# Reading a minibinder interface on an archaeal regulator

A phenylalanine sits in a short loop between two helices of the target, beside a stretch rich in leucine and valine. This oily surface belongs to a BlaI/MecI/CopY family transcriptional regulator from a Candidatus Jordarchaeia archaeon.

Target sequence: MVDKPKVYEFKPHEKDLSTVLGDLESEVMKTVWRLKKASVRAIHEDIRARRPVAFNTVATILDRLYKKKLVERELVREGGIYYVYSPALSRKEFEELVARNVLSGLFESFEEPTIMFLLENLNINNPEVIEEIKRQLKKIKSRGEPSK

Starting binder, 64 residues: SRLKERMKRHLQRFRDGSGNERAREALDEAIRRIDEEEDEEKILEAFASGVQSEIDFLLEKFSQ

Co-folded model of the target and the binder:
Amino acid sequence: MVDKPKVYEFKPHEKDLSTVLGDLESEVMKTVWRLKKASVRAIHEDIRARRPVAFNTVATILDRLYKKKLVERELVREGGIYYVYSPALSRKEFEELVARNVLSGLFESFEEPTIMFLLENLNINNPEVIEEIKRQLKKIKSRGEPSK
Amino acid sequence: SRLKERMKRHLQRFRDGSGNERAREALDEAIRRIDEEEDEEKILEAFASGVQSEIDFLLEKFSQ
């Protein structure tokens, strides 16, 4: 399994630079979701129609999103050598990833009843997301539980 | 209690990582509620509201 999807740990942190790049970073990610598959130039042209942005800035952000496993890229050798980017996760899969990363940080610190209470009291509108998180919690707790 | 301190530690970690004033205010409010409550169910509800705020903030960053 060479290309198995890896669990992405997404932990945006406080910093002025992170906040500024977060706004443009989210614009780039939304553009990739909208275009589905696009070169850096195509993405840059799409965003530039709505706000000023440098080409190299878009290229740098796409490289960051790739390293975070939020986009995929394919090397194209037709008419030159360049990357074409596409989403690694759907919008719905991204929402699940965010919720899962926040909650997974709690699994080691709290017992299963506390986590289950939390899951029942969160307003996560997608029951498939909640069921997947419950499944992961039971997998983790049953692996470490001394049944008796 | 130890449960309260553990809950507050996690919310503080979220708060320290947030660059958004509105998110920090919501997390500070959840922490304050945990401190003030003695009923375990209400403590858990306050904790859940803090965790919800963190999820909402992160998702808002990438919506629209």
């Amino acid at each position: 399994m060479v290309d198995k999807p890896k669990v992405y740990e997404f932990k945006p942190h406080e910093k002025d630079l992170s906040t500024v790049l977060g706004d443009l970073e989210s614009e780039v990610m939304k553009t990739v979701w909208r275009l589905k598959k696009a070169s850096v130039r195509a993405i840059h042209e799409d965003i530039r129609a709505r706000r000023p942005v440098a080409f190299n800035t878009v290229a740098t952000i796409l490289d960051r999103l790739y390293k975070k496993k939020l986009v995929e890229r394919e090397l194209v050798r037709e008419g030159g050598i360049y990357y074409v980017y596409s989403p690694a996760l759907s919008r719905k899969e991204f929402e699940e990833l965010v919720a899962r990363n926040v909650l997974s940080g709690l699994f080691e610190s709290f017992e299963e009843p506390t986590i289950m209470f939390l899951l029942e009291n969160l307003n996560i509108n997608n029951p498939e997301v909640i069921e997947e998180i419950k499944r992961q919690l039971k997998k983790i707790k049953s692996r470490g539980e001394p049944s008796k | 209690s130890r449960l309260k301190e553990r809950m507050k530690r996690h919310l503080q970690r979220f708060r320290d990582g947030s660059g958004n004033e509105r998110a920090r205010e919501a997390l500070d409010e959840a922490i304050r509620r945990i401190d003030e409550e003695e009923d375990e169910e209400k403590i858990l509800e306050a904790f859940a509201s803090g965790v919800q705020s963190e999820i909402d903030f992160l998702l808002e960053k990438f919506s629209q």

Every structure and outcome here is a computed prediction, and none comes from an experiment.

The binder meets the target with helices 1 and 3. Each candidate carries swaps chosen by a script and is compared with the parent, the best design so far. Swaps always name binder residues.

## The end of helix 3

What does R24I+K61I do? Binder R24, in helix 2, has no steady target contact, while K61 makes a backbone hydrogen bond to target S26.

Prediction: The candidate ranks lower. I61 lies against target S26, M29 and K30, but the pose shifts, and binder F47 leaves target L106. The new contacts may come at the expense of the fit elsewhere, though neither swap is tested alone.

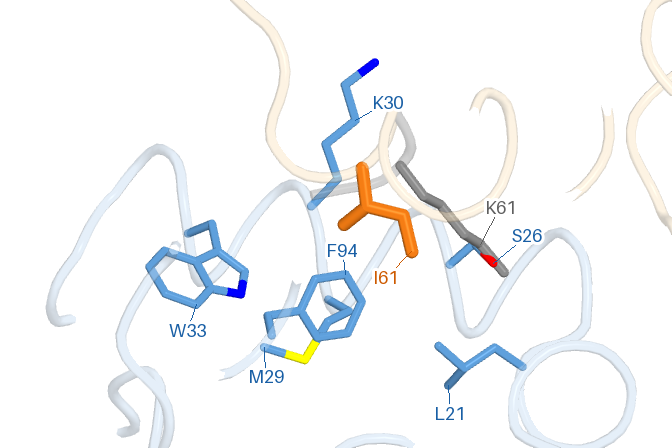
K61I near target S26, M29 and K30, with the old binder laid onto the new pose, the old side chain gray, the new one orange and target residues blue. Only one of the repeated predictions is pictured each time, with dashes for its possible hydrogen bonds; the text goes by what most predictions agree on, which may be fewer bonds.

How does R6I+L44A+E45T+F62E fare? Binder R6 touches target S109 and F110, L44 and E45 rest on target F117, and F62 meets target S26 and F94.

Prediction: It ranks far lower, with no reliable pose. Trimming the cover over F117 and putting a charge beside F94 could both hurt, but the effects cannot be separated.

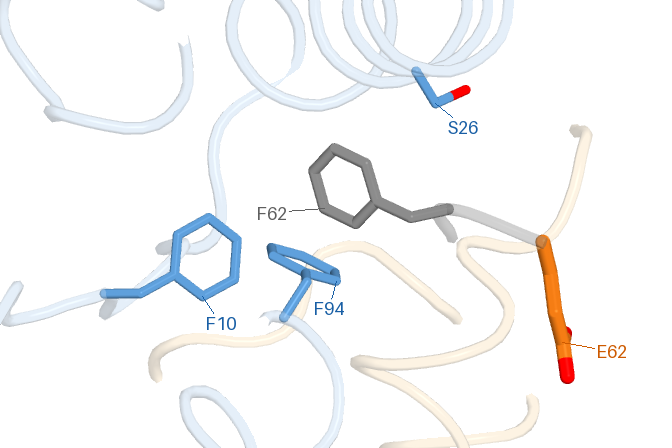
F62E near target S26 and F94, with the variant laid onto the earlier design's pose.

## Helix 1 and its surroundings

What follows from F14W? The phenylalanine, in helix 1, touches target V102.

Prediction: The ranking is about level, and the parent stays. The larger ring reaches target L106 as well as V102, so it appears to fit, without a clear benefit here.

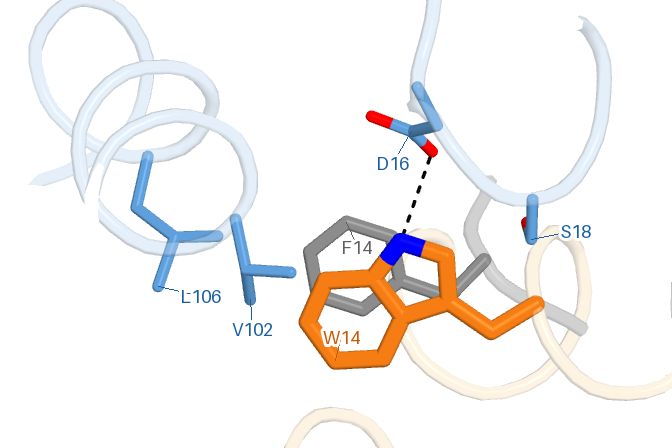
F14W with target V102 and L106.

What about H10V+D16H+Q52W+F62G? Binder H10 lies against target L106, S109 and F110, hydrogen bonding to S109, and D16 grazes target E14. Q52 meets target L122 and N123, and F62 rests by target F94.

Prediction: This candidate ranks far lower and has no dependable pose. Valine cannot supply histidine's side-chain hydrogen bond, and glycine removes an entire ring; either may contribute, as may the other swaps.

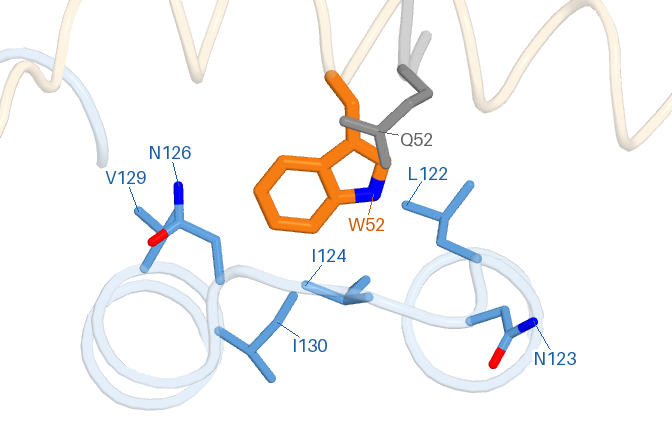
Q52W near target L122, N123 and I124.

Does Q12R+S18A matter? Neither binder Q12, in helix 1, nor binder S18, in the following loop, steadily touches the target.

Prediction: The rank hardly moves. The replacements also stay out of contact, which probably explains the indifference.

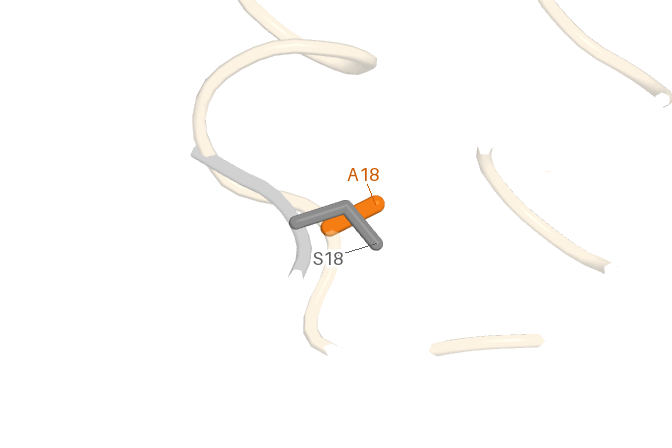
S18A, with the old binder laid onto the new pose and no target residue close enough to draw.

## Along helix 3

How does E54Y compare? The glutamate lies against target V102.

Prediction: It ranks about the same. Tyrosine keeps that contact and finds no other partner, so its added bulk seems to offer little.

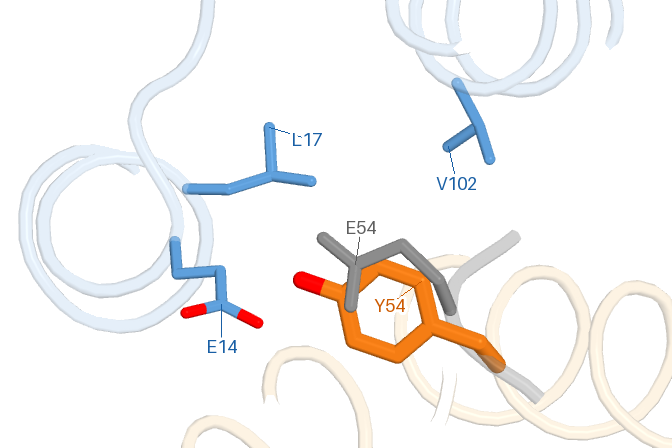
E54Y with target E14, L17 and V102.

Where does D16E+F47Y land? Binder D16 only brushes target E14, while F47 sits among target L106, F110 and L118.

Prediction: Far lower in rank, without a trustworthy pose. D16E keeps its charge at the margin, so the likelier cause is tyrosine's hydroxyl, which would be costly to bury among oily side chains. That remains an inference from a paired change.

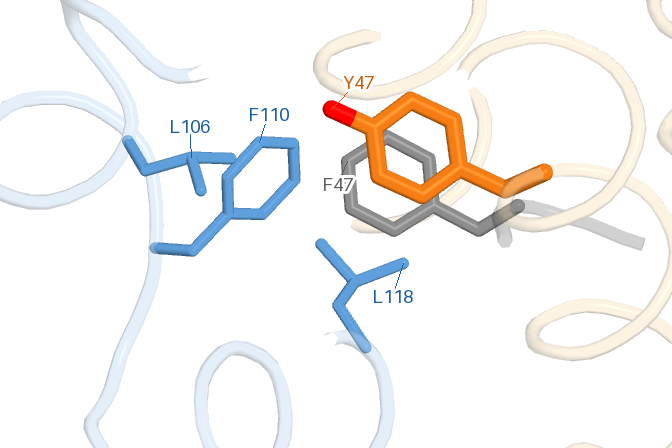
F47Y among target L106, F110 and L118.

What happens with R6S+D16I+S18T+I55L? Binder R6 touches target S109 and F110 and hydrogen bonds to the S109 backbone. D16 skims target E14, binder S18 has no steady partner, and I55 meets target A99 and V102.

Prediction: The candidate ranks lower. L55 keeps both partners, but S6 retains only F110, and binder F47 loses target L106. A looser hold around the target's loop may be responsible.

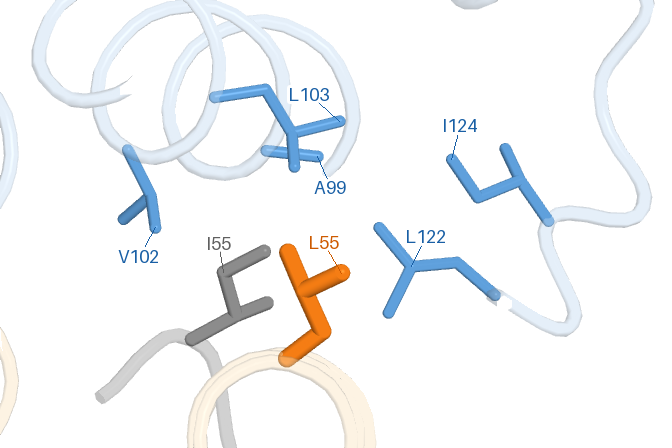
I55L near target A99, V102 and L103.

And S18R+F47R+Q52M+L58K? Binder S18 is out of contact, F47 occupies the hydrophobic patch by target F110, Q52 meets target L122 and N123, and L58 touches target V98.

Prediction: It ranks far lower, and no convincing pose emerges. Burying arginine's charge at position 47 is a plausible cause, although four swaps arrive together.

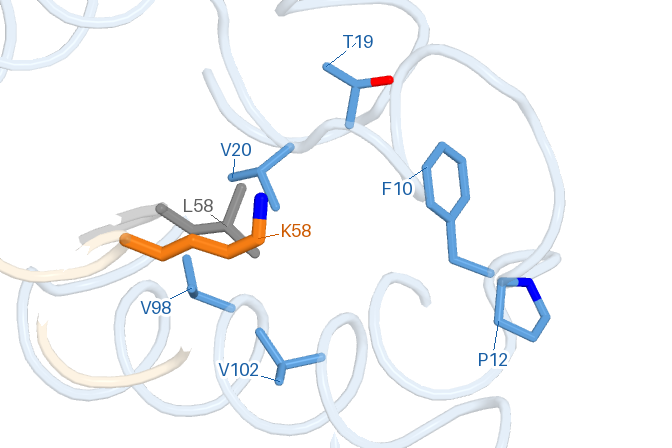
L58K near target V20, V98 and V102.

What comes of G17Y+L59N? Binder G17, in helix 1, barely reaches target E14, and L59 lies on target E95 and V98.

Prediction: The two designs rank about equally. Y17 picks up target T19, while N59 keeps E95 and gives up V98. Gains and losses may cancel.

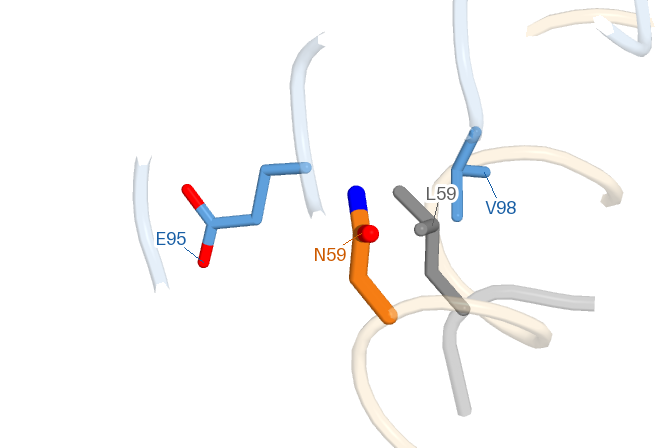
L59N beside target E95 and V98.

## The edges of the interface

How does E41R+S63R fare? Binder E41, early in helix 3, rests on target F117. S63, in the tail, grazes target K30 and R91.

Prediction: It ranks higher and becomes the parent. R63 forms a salt bridge with target E95, and binder F62 gains a backbone hydrogen bond to target R91, while R41 hardly touches F117. The charge pair is the likelier explanation, since that backbone bond also appears in candidates that bring no gain, but neither swap is isolated.

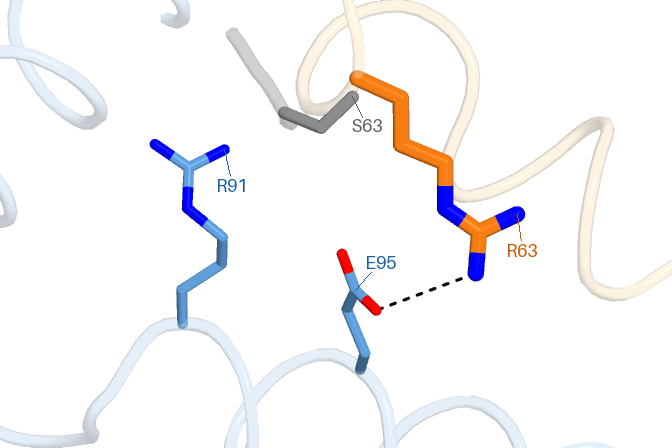
S63R with target R91 and E95.

What does R6Y+H10L+L59Y+R63N do? Binder R6 and H10 both hydrogen bond to target S109, L59 touches target F94, E95 and V98, and R63 pairs with E95.

Prediction: The candidate ranks far lower, with no reliable pose. It replaces polar anchors at both ends of the interface, which may be too much at once.

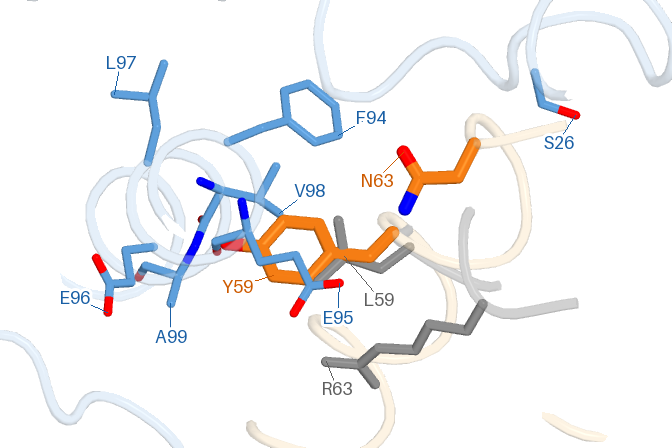
L59Y+R63N near target F94, E95 and V98, with the variant laid onto the earlier design's pose.

How does F14W compare on this parent? Binder F14 still touches target V102.

Prediction: Here it ranks higher and is carried forward. W14 spans target V102 and L106, plausibly covering more hydrophobic surface. It made those same contacts earlier without a gain, so contacts alone do not explain the difference.

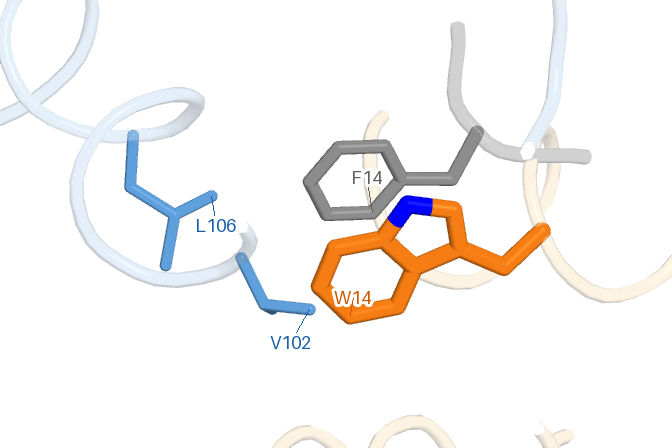
F14W beside target V102 and L106.

What about R6N+F62Q? Binder R6 touches target F110 and hydrogen bonds to the S109 backbone. F62 now lies among target L21, S26, M29, W33 and F94, with its backbone bond to R91.

Prediction: This pair ranks lower. N6 preserves arginine's contacts. Q62 keeps L21 and F94 and hydrogen bonds to S26, but loses M29, W33 and R91, and neighboring binder K61 loses contacts too. The missing ring is the probable cause.

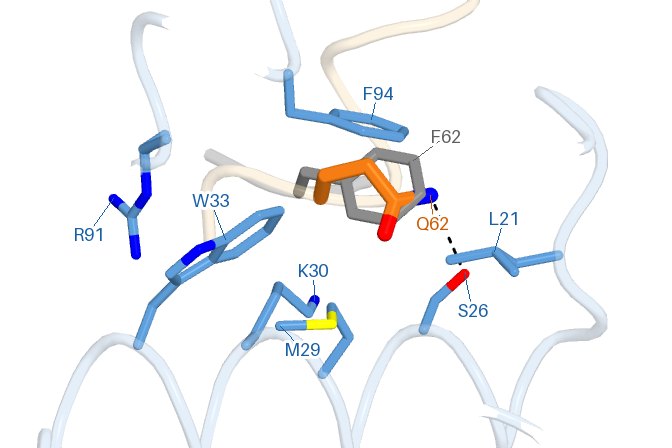
F62Q among target L21, S26, M29, W33 and F94.

## The central face of helix 3

Where does N20R+E54R+I55V+L58K land? Binder N20, in a loop, and E54 have no steady target contact in this parent. I55 meets target A99 and V102, and L58 touches target V98.

Prediction: It ranks higher, and all four swaps are kept. R20 stays out of contact, R54 reaches target V102, V55 adds target L122, and K58 spans V98 and V102. Binder A48 gains target F117 and N121, while Q52 loses its hydrogen bond to the target N123 backbone.

The smaller valine may let the helix settle differently, and the long carbon stems of arginine and lysine can cover hydrophobic surface while their charges stay in water. No single swap can take the credit, but L58K, present in an earlier setback, is evidently tolerated here.

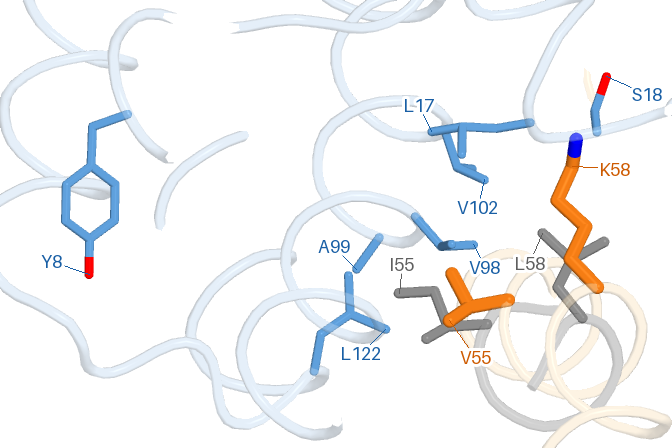
L58K+I55V near target V98, A99, V102 and L122.

What does F47L change? The phenylalanine contacts target L106, F110 and L118.

Prediction: The rank is roughly unchanged, so the parent stays. L47 keeps only L118, while binder V51 regains target L122. Together with the tyrosine and arginine candidates, this suggests that being nonpolar matters more here than having a ring.

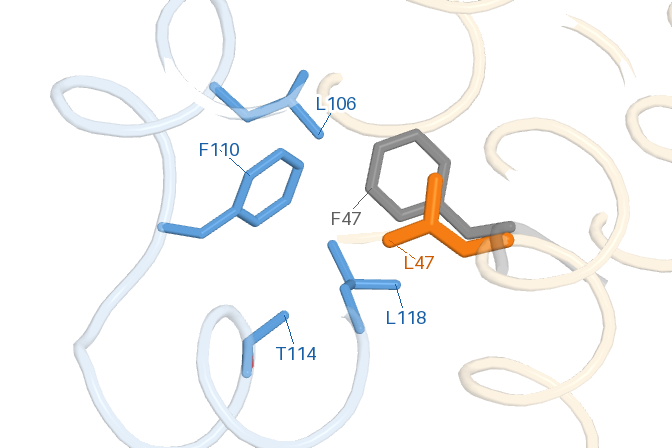
F47L with target L106, F110 and L118.

## The whole interface

The best design carries F14W+N20R+E41R+E54R+I55V+L58K+S63R. It ranks far higher than the start, and its interface is predicted with confidence.

Final sequence: SRLKERMKRHLQRWRDGSGRERAREALDEAIRRIDEEEDERKILEAFASGVQSRVDFKLEKFRQ

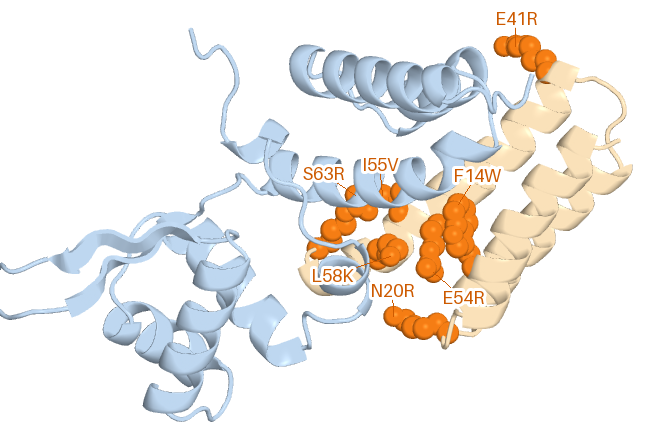
The final complex, with the target pale blue, the binder pale orange and side chains that differ from the start as orange spheres.

The predictions favor a hydrophobic center. Binder position 47 suits phenylalanine or leucine, facing the patch formed by target L106, F110 and L118. Tryptophan at 14 covers target V102 and L106, and valines at 51 and 55 fit against target L118 and the A99, V102 and L122 surface. Binder L44 and A48 cover target F117, while long, positively charged side chains are accommodated at 54 and 58.

At one end, the favored designs keep hydrogen bonds from binder positions 6 and 10 to target S109, with L3 and M7 against target F110. At the other, they keep phenylalanine at 62 against target W33 and F94, and arginine at 63 paired with target E95.

The predictions argue against a polar or charged side chain at 47, removing the ring at 62, and stripping the hydrogen bonds to target S109, although each warning comes from candidates with several swaps.